# Minibinder mutations against Leuconostoc acylphosphatase

The binder covers a patch of β-sheet on Leuconostoc acylphosphatase, made up of an exposed edge strand, the faces of the strands beside it and a nearby loop. The surface is largely polar, with lysines, threonines and acidic residues around a few hydrophobic side chains. All structures and binding effects described here come from computation, not from measurement.

Target sequence: MIKSYQINVIGRVQGVGFRWYTKQAADKHHIVGWVKNELDGSVTIAAQGDAENMAVFLHDIATGPGFYSQVDGVTKKIIATFNANNFAIR

Starting binder, 92 residues: DERRLRREIRRRLRRALRRGRLSSFQEVVRLLSEIRRLIRRSGPLRSRLVIRAGDATIRIERADDDDDDDFDRLQVTFTVGGQTYTKEFRRR

Predicted complex (target, then binder):
Amino acid sequence: MIKSYQINVIGRVQGVGFRWYTKQAADKHHIVGWVKNELDGSVTIAAQGDAENMAVFLHDIATGPGFYSQVDGVTKKIIATFNANNFAIR
Amino acid sequence: DERRLRREIRRRLRRALRRGRLSSFQEVVRLLSEIRRLIRRSGPLRSRLVIRAGDATIRIERADDDDDDDFDRLQVTFTVGGQTYTKEFRRR
């Protein structure tokens, strides 16, 4: 079953390698979509993939890469499926 | 206390509904961030909270099965206009 989400991540998540971590996690779990820094300091993700892979991906996002990063909260919303063949940093 | 928290959340929710601010993901994210800040100022939650206004419902509860009250992970489920948003965060 394919799941598609728009996701927002708050915390110390910009300037700490979070977008690259997100792409690594997405590629590992076969998630397509994109990740983007927002002007308010948060990070927004569009993610689509199989339900089982999505669950592991979301866990990785909530955990974060460690070090100086800190994920303080994750919001998600179901969105319509979209057409993508990779996961891009925007 | 929880009664004050409920009142403040309901006030924010009603304001957002009146202004039509809940039509975009980013506006909902902003509302949920305000709610997170209110929750963090209120102290530990003893029970789950359900706040309703119009067609919107906010449910706040612990996100894990563990009874460790010192390390609260919370889940907020927000429904409005047939859409469902889920936010998880640590209260501290």

In the starting design, the binder's strand 4 runs along the target's edge strand. Binder T86 and E88 make backbone hydrogen bonds to target K76 and V74, binder Y85 lies against target K77, and binder K87 touches and hydrogen-bonds to target T75. The binder's helix 2 covers the sheet face. There F25 rests on target Q6, I7, N8 and K77, Q26 hydrogen-bonds to target T44, V29 meets target N8, and R36 meets target I10.

Each mutant is built on the running best and compared with it. Mutations always refer to binder positions, and they carry forward only if the mutant becomes the running best.

Mutant 1. V29R+K87H has higher predicted affinity than the starting design. On helix 2, V29 only leans on target N8. Arginine keeps that contact, adds a hydrogen bond to it and reaches target D40 for a salt bridge, so a long, positive side chain seems to suit this polar corner. On strand 4, H87 retains lysine's hydrogen bond to target T75 and lies against target G73. Binder F25 picks up target T75, while binder R36 leaves target I10. The gain cannot be divided between the mutations, and both pass into the running best.

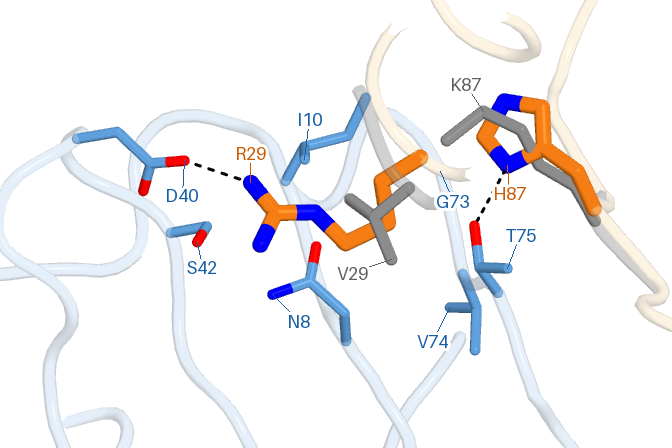
V29R and K87H near target N8, D40, G73 and T75, with old side chains gray, new ones orange and target residues blue. Only one of the repeated predictions is pictured each time, with dashes for its possible hydrogen bonds; only those that persist from model to model count as bonds in the text.

Mutant 2. With F25H+T84Q, predicted affinity is far lower, and the binder has no reliable placement on the target. Binder F25 spreads its ring over target Q6, I7, N8 and T75, whereas T84, on strand 4, only grazes target K76 and K77. Histidine is smaller and more polar than phenylalanine, so losing that broad hydrophobic cover is the likelier cause, though T84Q may contribute. Mutant 1 remains the running best.

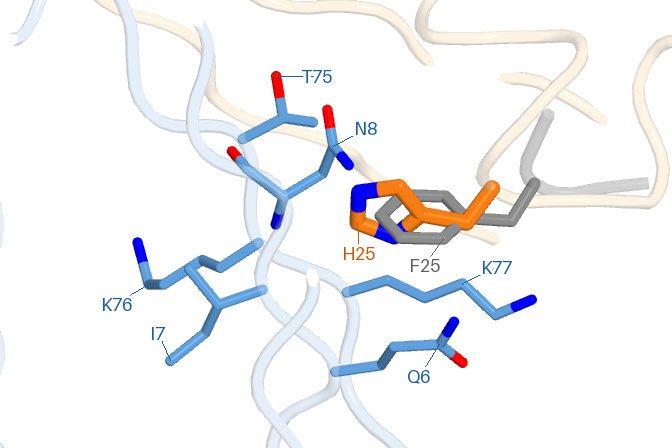
F25H beside target Q6, I7, N8 and T75.

Mutant 3. F25Y+F89M also gives much lower predicted affinity, with no dependable model of the complex. Tyrosine preserves the ring that covers target Q6, I7, N8 and T75, but its hydroxyl needs room and a hydrogen-bond partner, which may be lacking. Binder F89, on strand 4, has only marginal contact with target D72 and G73, although its ring could help support the binder's fold. Both phenylalanines stay.

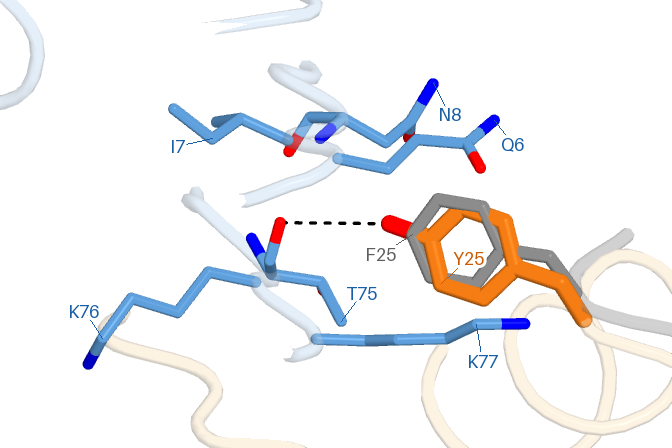
F25Y with target Q6, I7, N8 and T75.

Mutant 4. Predicted affinity rises with S33A+T86V. Valine has nearly the shape of threonine, with a methyl in place of the hydroxyl. It keeps the backbone hydrogen bond to target K76 and now also nestles against that residue, plausibly along the lysine's hydrocarbon stem. On helix 2, S33 just brushes target I10, and A33 has no lasting contact, but alanine may help by stabilizing the helix. Either could account for the gain, and both are carried into the new running best.

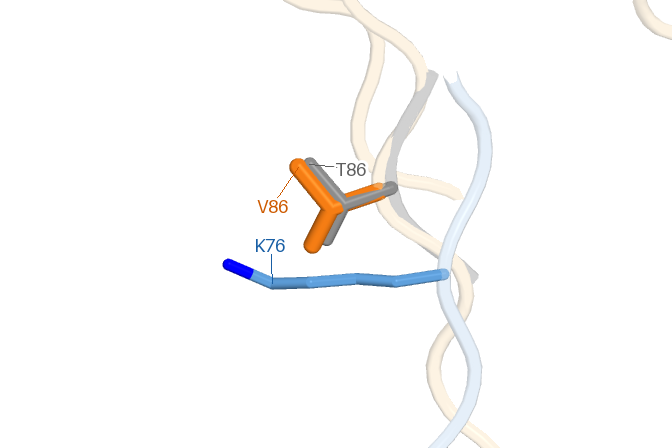
T86V next to target K76.

Mutant 5. R40L+F89K lowers predicted affinity sharply and leaves the binding position uncertain. Binder R40, on helix 2, skims target D72, and binder F89 skims target D72 and G73. Such light contacts do not explain so large a loss. Leucine may remove a useful attraction to the aspartate, or lysine may be a poor substitute for a hydrophobic ring. Neither mutation is kept.

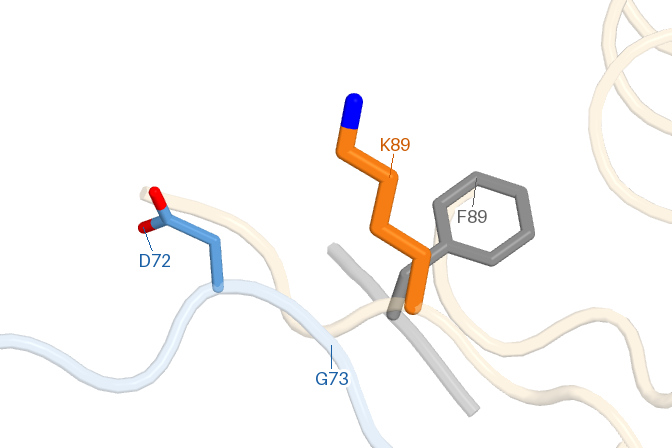
F89K near target D72 and G73.

Mutant 6. For T84W+Y85E, predicted affinity is far lower. T84 hardly reaches the target, while tryptophan lies across target T75, K76 and K77. Binder Y85 rests on target K77, but E85 instead makes a salt bridge with target K76, hydrogen-bonds to target Y5 and touches target I78. The backbone bond to target K76 also passes from binder V86 to E85, suggesting that the strand has slipped out of register. The new contacts apparently belong to a less favorable arrangement, and mutant 4 remains the running best.

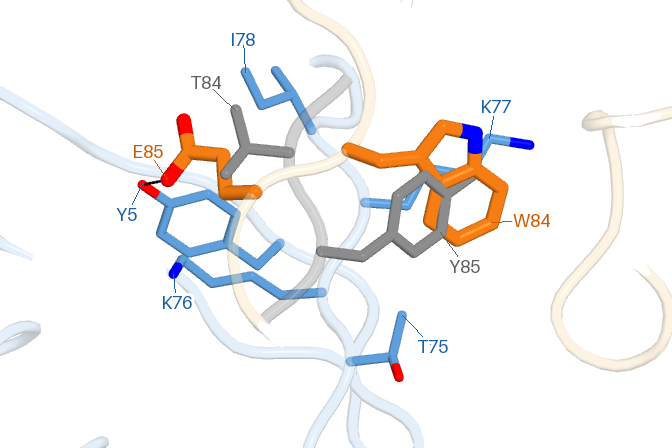
T84W and Y85E with target Y5, T75, K76, K77 and I78, the old binder laid onto the new pose.

Mutant 7. Q83Y+T84V brings a large fall in predicted affinity, and no trustworthy pose emerges. Both positions lie on strand 4 at the rim of the interface, Q83 just within reach of target K77 and I78, and T84 of target K76 to I78. These faint contacts leave the result unexplained, though more hydrophobic side chains may fit poorly beside the exposed lysines. The pair is dropped.

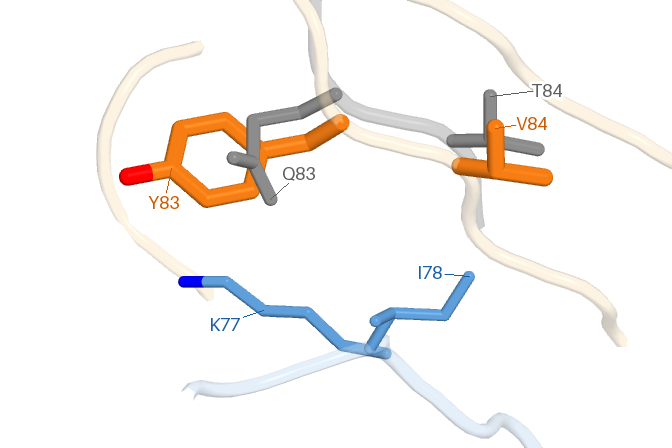
Q83Y and T84V beside target K77 and I78.

Mutant 8. L45V+V86I has lower predicted affinity. Like valine, I86 makes the backbone bond to target K76 and sits against that residue. Position 45 is in a binder loop and stays clear of the target with either side chain. The contacts do not account for the decline, which could reflect isoleucine's extra bulk or a change within the binder. The running best is unchanged.

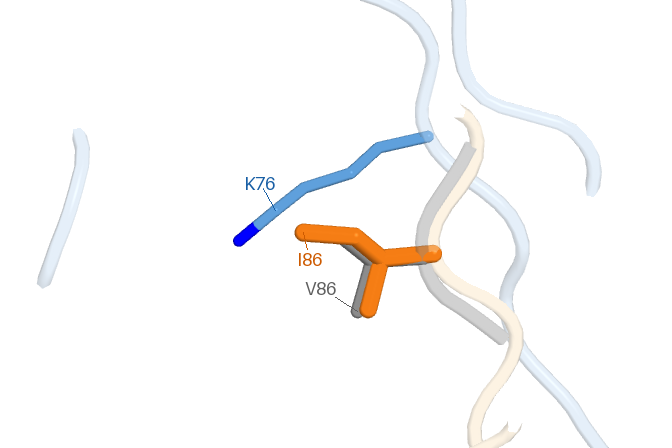
V86I alongside target K76.

Mutant 9. With F25V+V86W, predicted affinity drops steeply and the binder finds no well-defined position. Valine is hydrophobic but probably too short to span target Q6, N8 and T75 as binder F25 does. Tryptophan meanwhile puts a very large ring where V86 fits against target K76, next to the backbone pairing. Either change could disrupt the interface, and neither is retained.

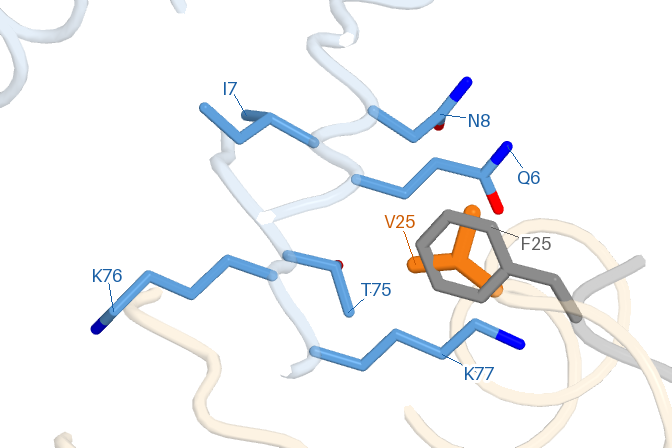
F25V with target Q6, N8 and T75.

Mutant 10. Predicted affinity is lower for R40H+V86H. H86 holds the backbone bond to target K76 but loses valine's snug contact with it, and H40 gives up arginine's slight touch on target D72. Binder F25 gains contact with target K77. A polar ring may match the lysine's stem less well than valine does, though the lost charge at binder position 40 could also matter. Mutant 4 stays the running best.

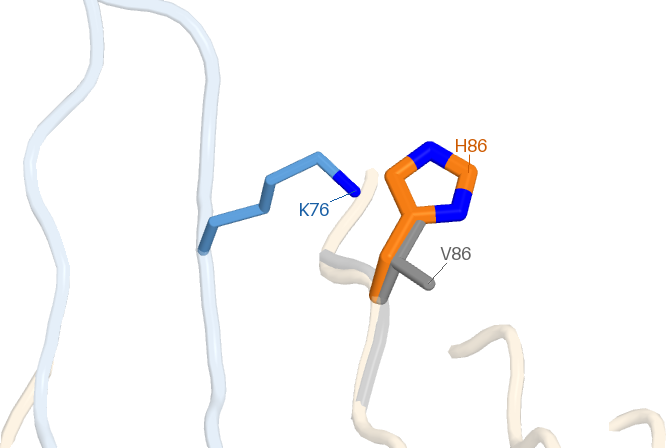
V86H next to target K76.

Mutant 11. V86Y+H87N comes out far lower in predicted affinity. Y86 keeps both the backbone bond and the close contact with target K76. N87 reproduces histidine's hydrogen bonds to target T75 and the backbone of target V74, but no longer covers target G73. Binder F25 again gains target K77. These small differences do not explain the size of the loss, although tyrosine's bulk may strain the strand pairing. Both mutations are discarded.

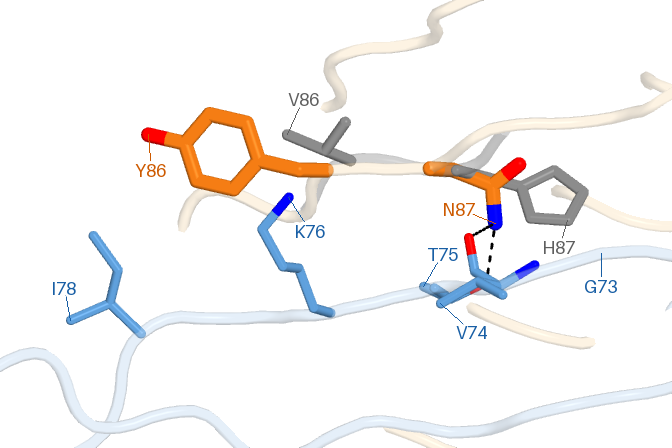
V86Y and H87N along target G73, V74, T75 and K76.

Mutant 12. R29H+V86R has much lower predicted affinity. In the running best, binder R29 hydrogen-bonds to target N8 and S42 and forms a salt bridge with target D40. H29 still touches and bonds to N8, but it misses S42 and offers D40 only a hydrogen bond. R86 keeps the backbone bond to target K76, loses valine's side-chain contact and brings a positive charge near the lysine. Both changes plausibly worsen the charge match, and neither goes forward.

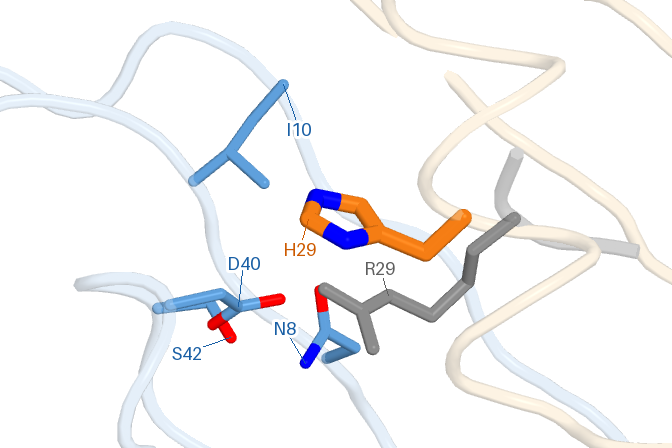
R29H among target N8, I10, D40 and S42.

Mutant 13. R36K+Q83T reduces predicted affinity by a wide margin. K36 loses arginine's glancing contact with target I10, while T83 settles against target K77, which glutamine only brushes. Binder T84 gains a backbone bond to target I78, but binder E88 loses its own to target V74, and binder R29 shifts its packing from target N8 to I10. The strand seems to tighten at one end and open at the other, which may be a poor exchange. The running best is still mutant 4.

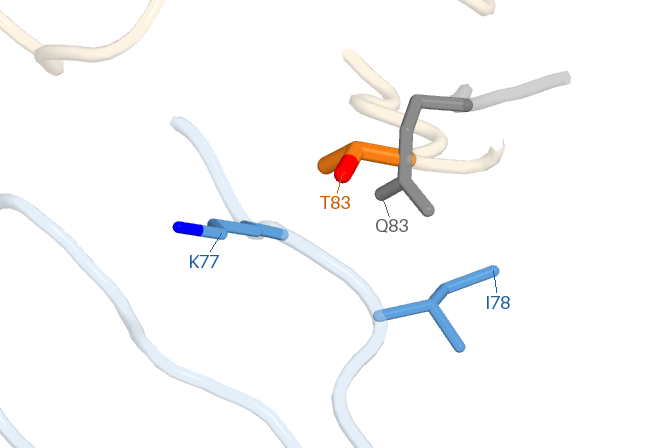
Q83T beside target K77 and I78.

Mutant 14. For R36Y+Y85E, predicted affinity is far lower, with no credible placement of the binder. Binder R36 has little contact with target I10 to lose, but Y85E removes the ring that lies against target K77. Y85E also appears in mutant 6, which suggests that this lysine is better served by an aromatic face than by an opposite charge, although neither mutant tests it alone. The pair is set aside.

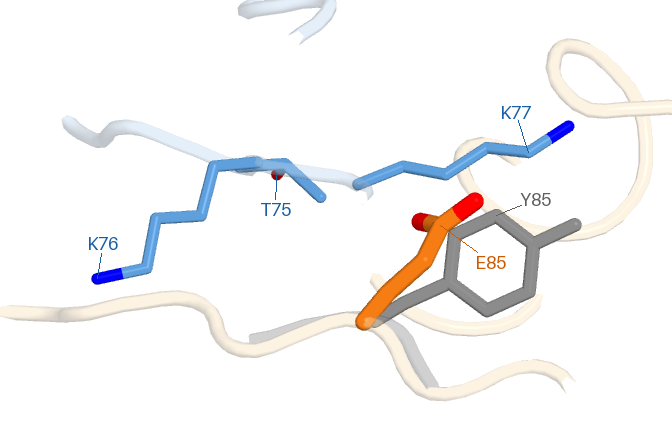
Y85E near target T75, K76 and K77, the variant laid onto the earlier design's pose.

Mutant 15. T84E+H87A has far higher predicted affinity. A87 gives up histidine's hydrogen bonds to target V74 and T75 and its contact with target G73, and simply rests against T75. E84 only grazes target K76 and K77, though its negative charge may complement them at a distance. Elsewhere, binder F25 extends onto target K76 and K77, and binder Q26 gains a hydrogen bond to target E38. Binder R29 loses its hydrogen bond to target N8, and V86 its side-chain contact with target K76. A small residue at 87 may let the helix seat better on the sheet, but the two effects are not separated. This mutant becomes the running best.

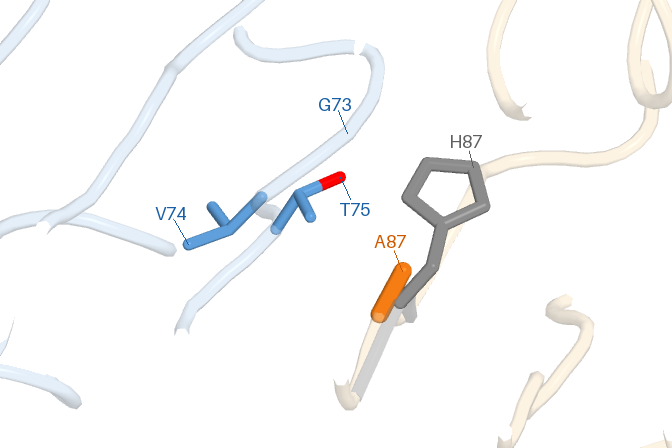
H87A opposite target G73, V74 and T75.

Mutant 16. With Q26E+A87H, predicted affinity is much lower. Binder Q26 hydrogen-bonds to target E38 and T44, while E26 makes no lasting contact, probably because it cannot donate a hydrogen bond and is repelled by E38. H87 recovers its contacts with target G73, V74 and T75, and binder R29 bonds to target N8 again. However, binder F25 withdraws from target K76, and binder Q83 loses a hydrogen bond to target K77. Mutant 15 remains the running best.

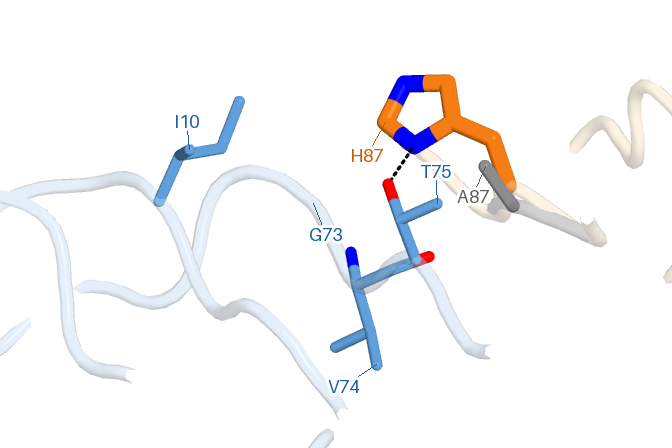
A87H with target I10, G73, V74 and T75.

Mutant 17. F78L+A87H likewise gives far lower predicted affinity. Position 78, on the binder's strand 3, makes no steady contact with the target before or after. H87 again adds hydrogen bonds to target V74 and T75, while binder F25 leaves target K76 and binder Q26 loses its bonds to target E38 and T44. Together with mutant 16, this suggests that histidine's local bonds come at the expense of the helix contacts, though F78L could also disturb the binder's core. Neither mutation is adopted.

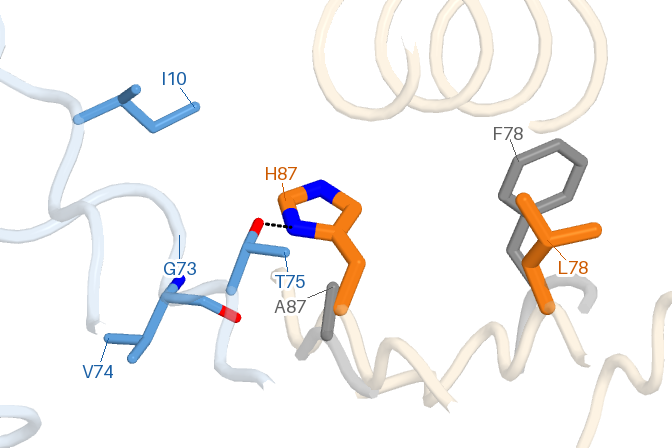
F78L and A87H, with target I10, G73, V74 and T75.

Mutant 18. Predicted affinity falls a long way with Q83Y+A87T, and the complex cannot be modelled with confidence. Binder Q83 now lies against target K77 and hydrogen-bonds to it, a fit that a rigid tyrosine may not reproduce. Q83Y also accompanies the loss of a defined pose in mutant 7. Threonine adds a branch where A87 meets target T75 and may crowd that spot. The running best does not change.

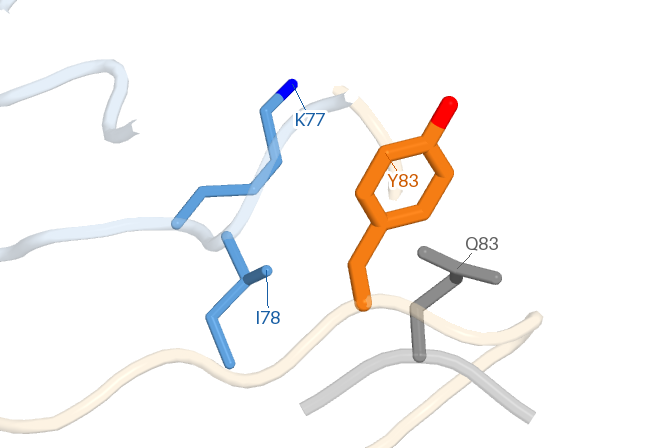
Q83Y next to target K77 and I78.

The best design overall is mutant 15, with far higher predicted affinity than the start and a confidently modelled interface. Its net changes are V29R+S33A+T84E+T86V+K87A.

Final binder: DERRLRREIRRRLRRALRRGRLSSFQEVRRLLAEIRRLIRRSGPLRSRLVIRAGDATIRIERADDDDDDDFDRLQVTFTVGGQEYVAEFRRR

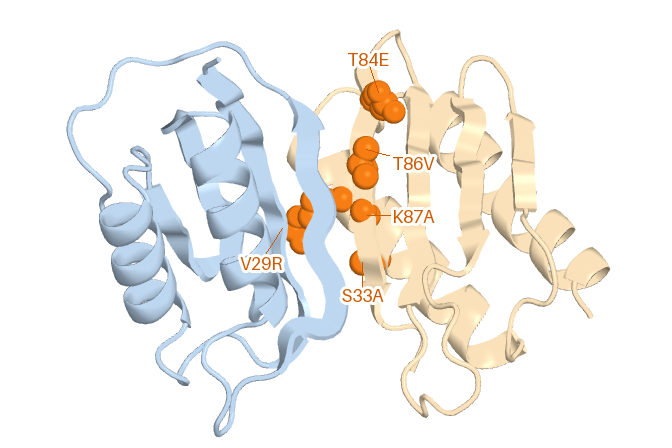
The whole final complex, with the target pale blue, the binder pale orange and the side chains that differ from the start as orange spheres.

Against this target, the predictions favor a binder strand paired in register with the edge strand, with backbone bonds from binder V86, E88 and R90 to target K76, V74 and D72. Along that strand they favor a flexible hydrogen-bonding Q83 and an aromatic Y85 at target K77, an acidic E84 near the lysines, a compact valine at 86, a small alanine at 87 against target T75, and F89 over target I10 and G73. On the helix they favor phenylalanine at 25 to cover target Q6 to N8 and T75 to K77, a neutral amide at 26 for target E38 and T44, and arginine at 29 for target D40 and S42.

The predictions disfavor replacing binder F25, placing an acid at 26 or 85, using tyrosine at 83, and enlarging 86 or 87. Extra local hydrogen bonds appear to be of little value if they shift the strand or unseat the helix. Every mutant changes two positions, so these preferences are inferred from pairs of mutations.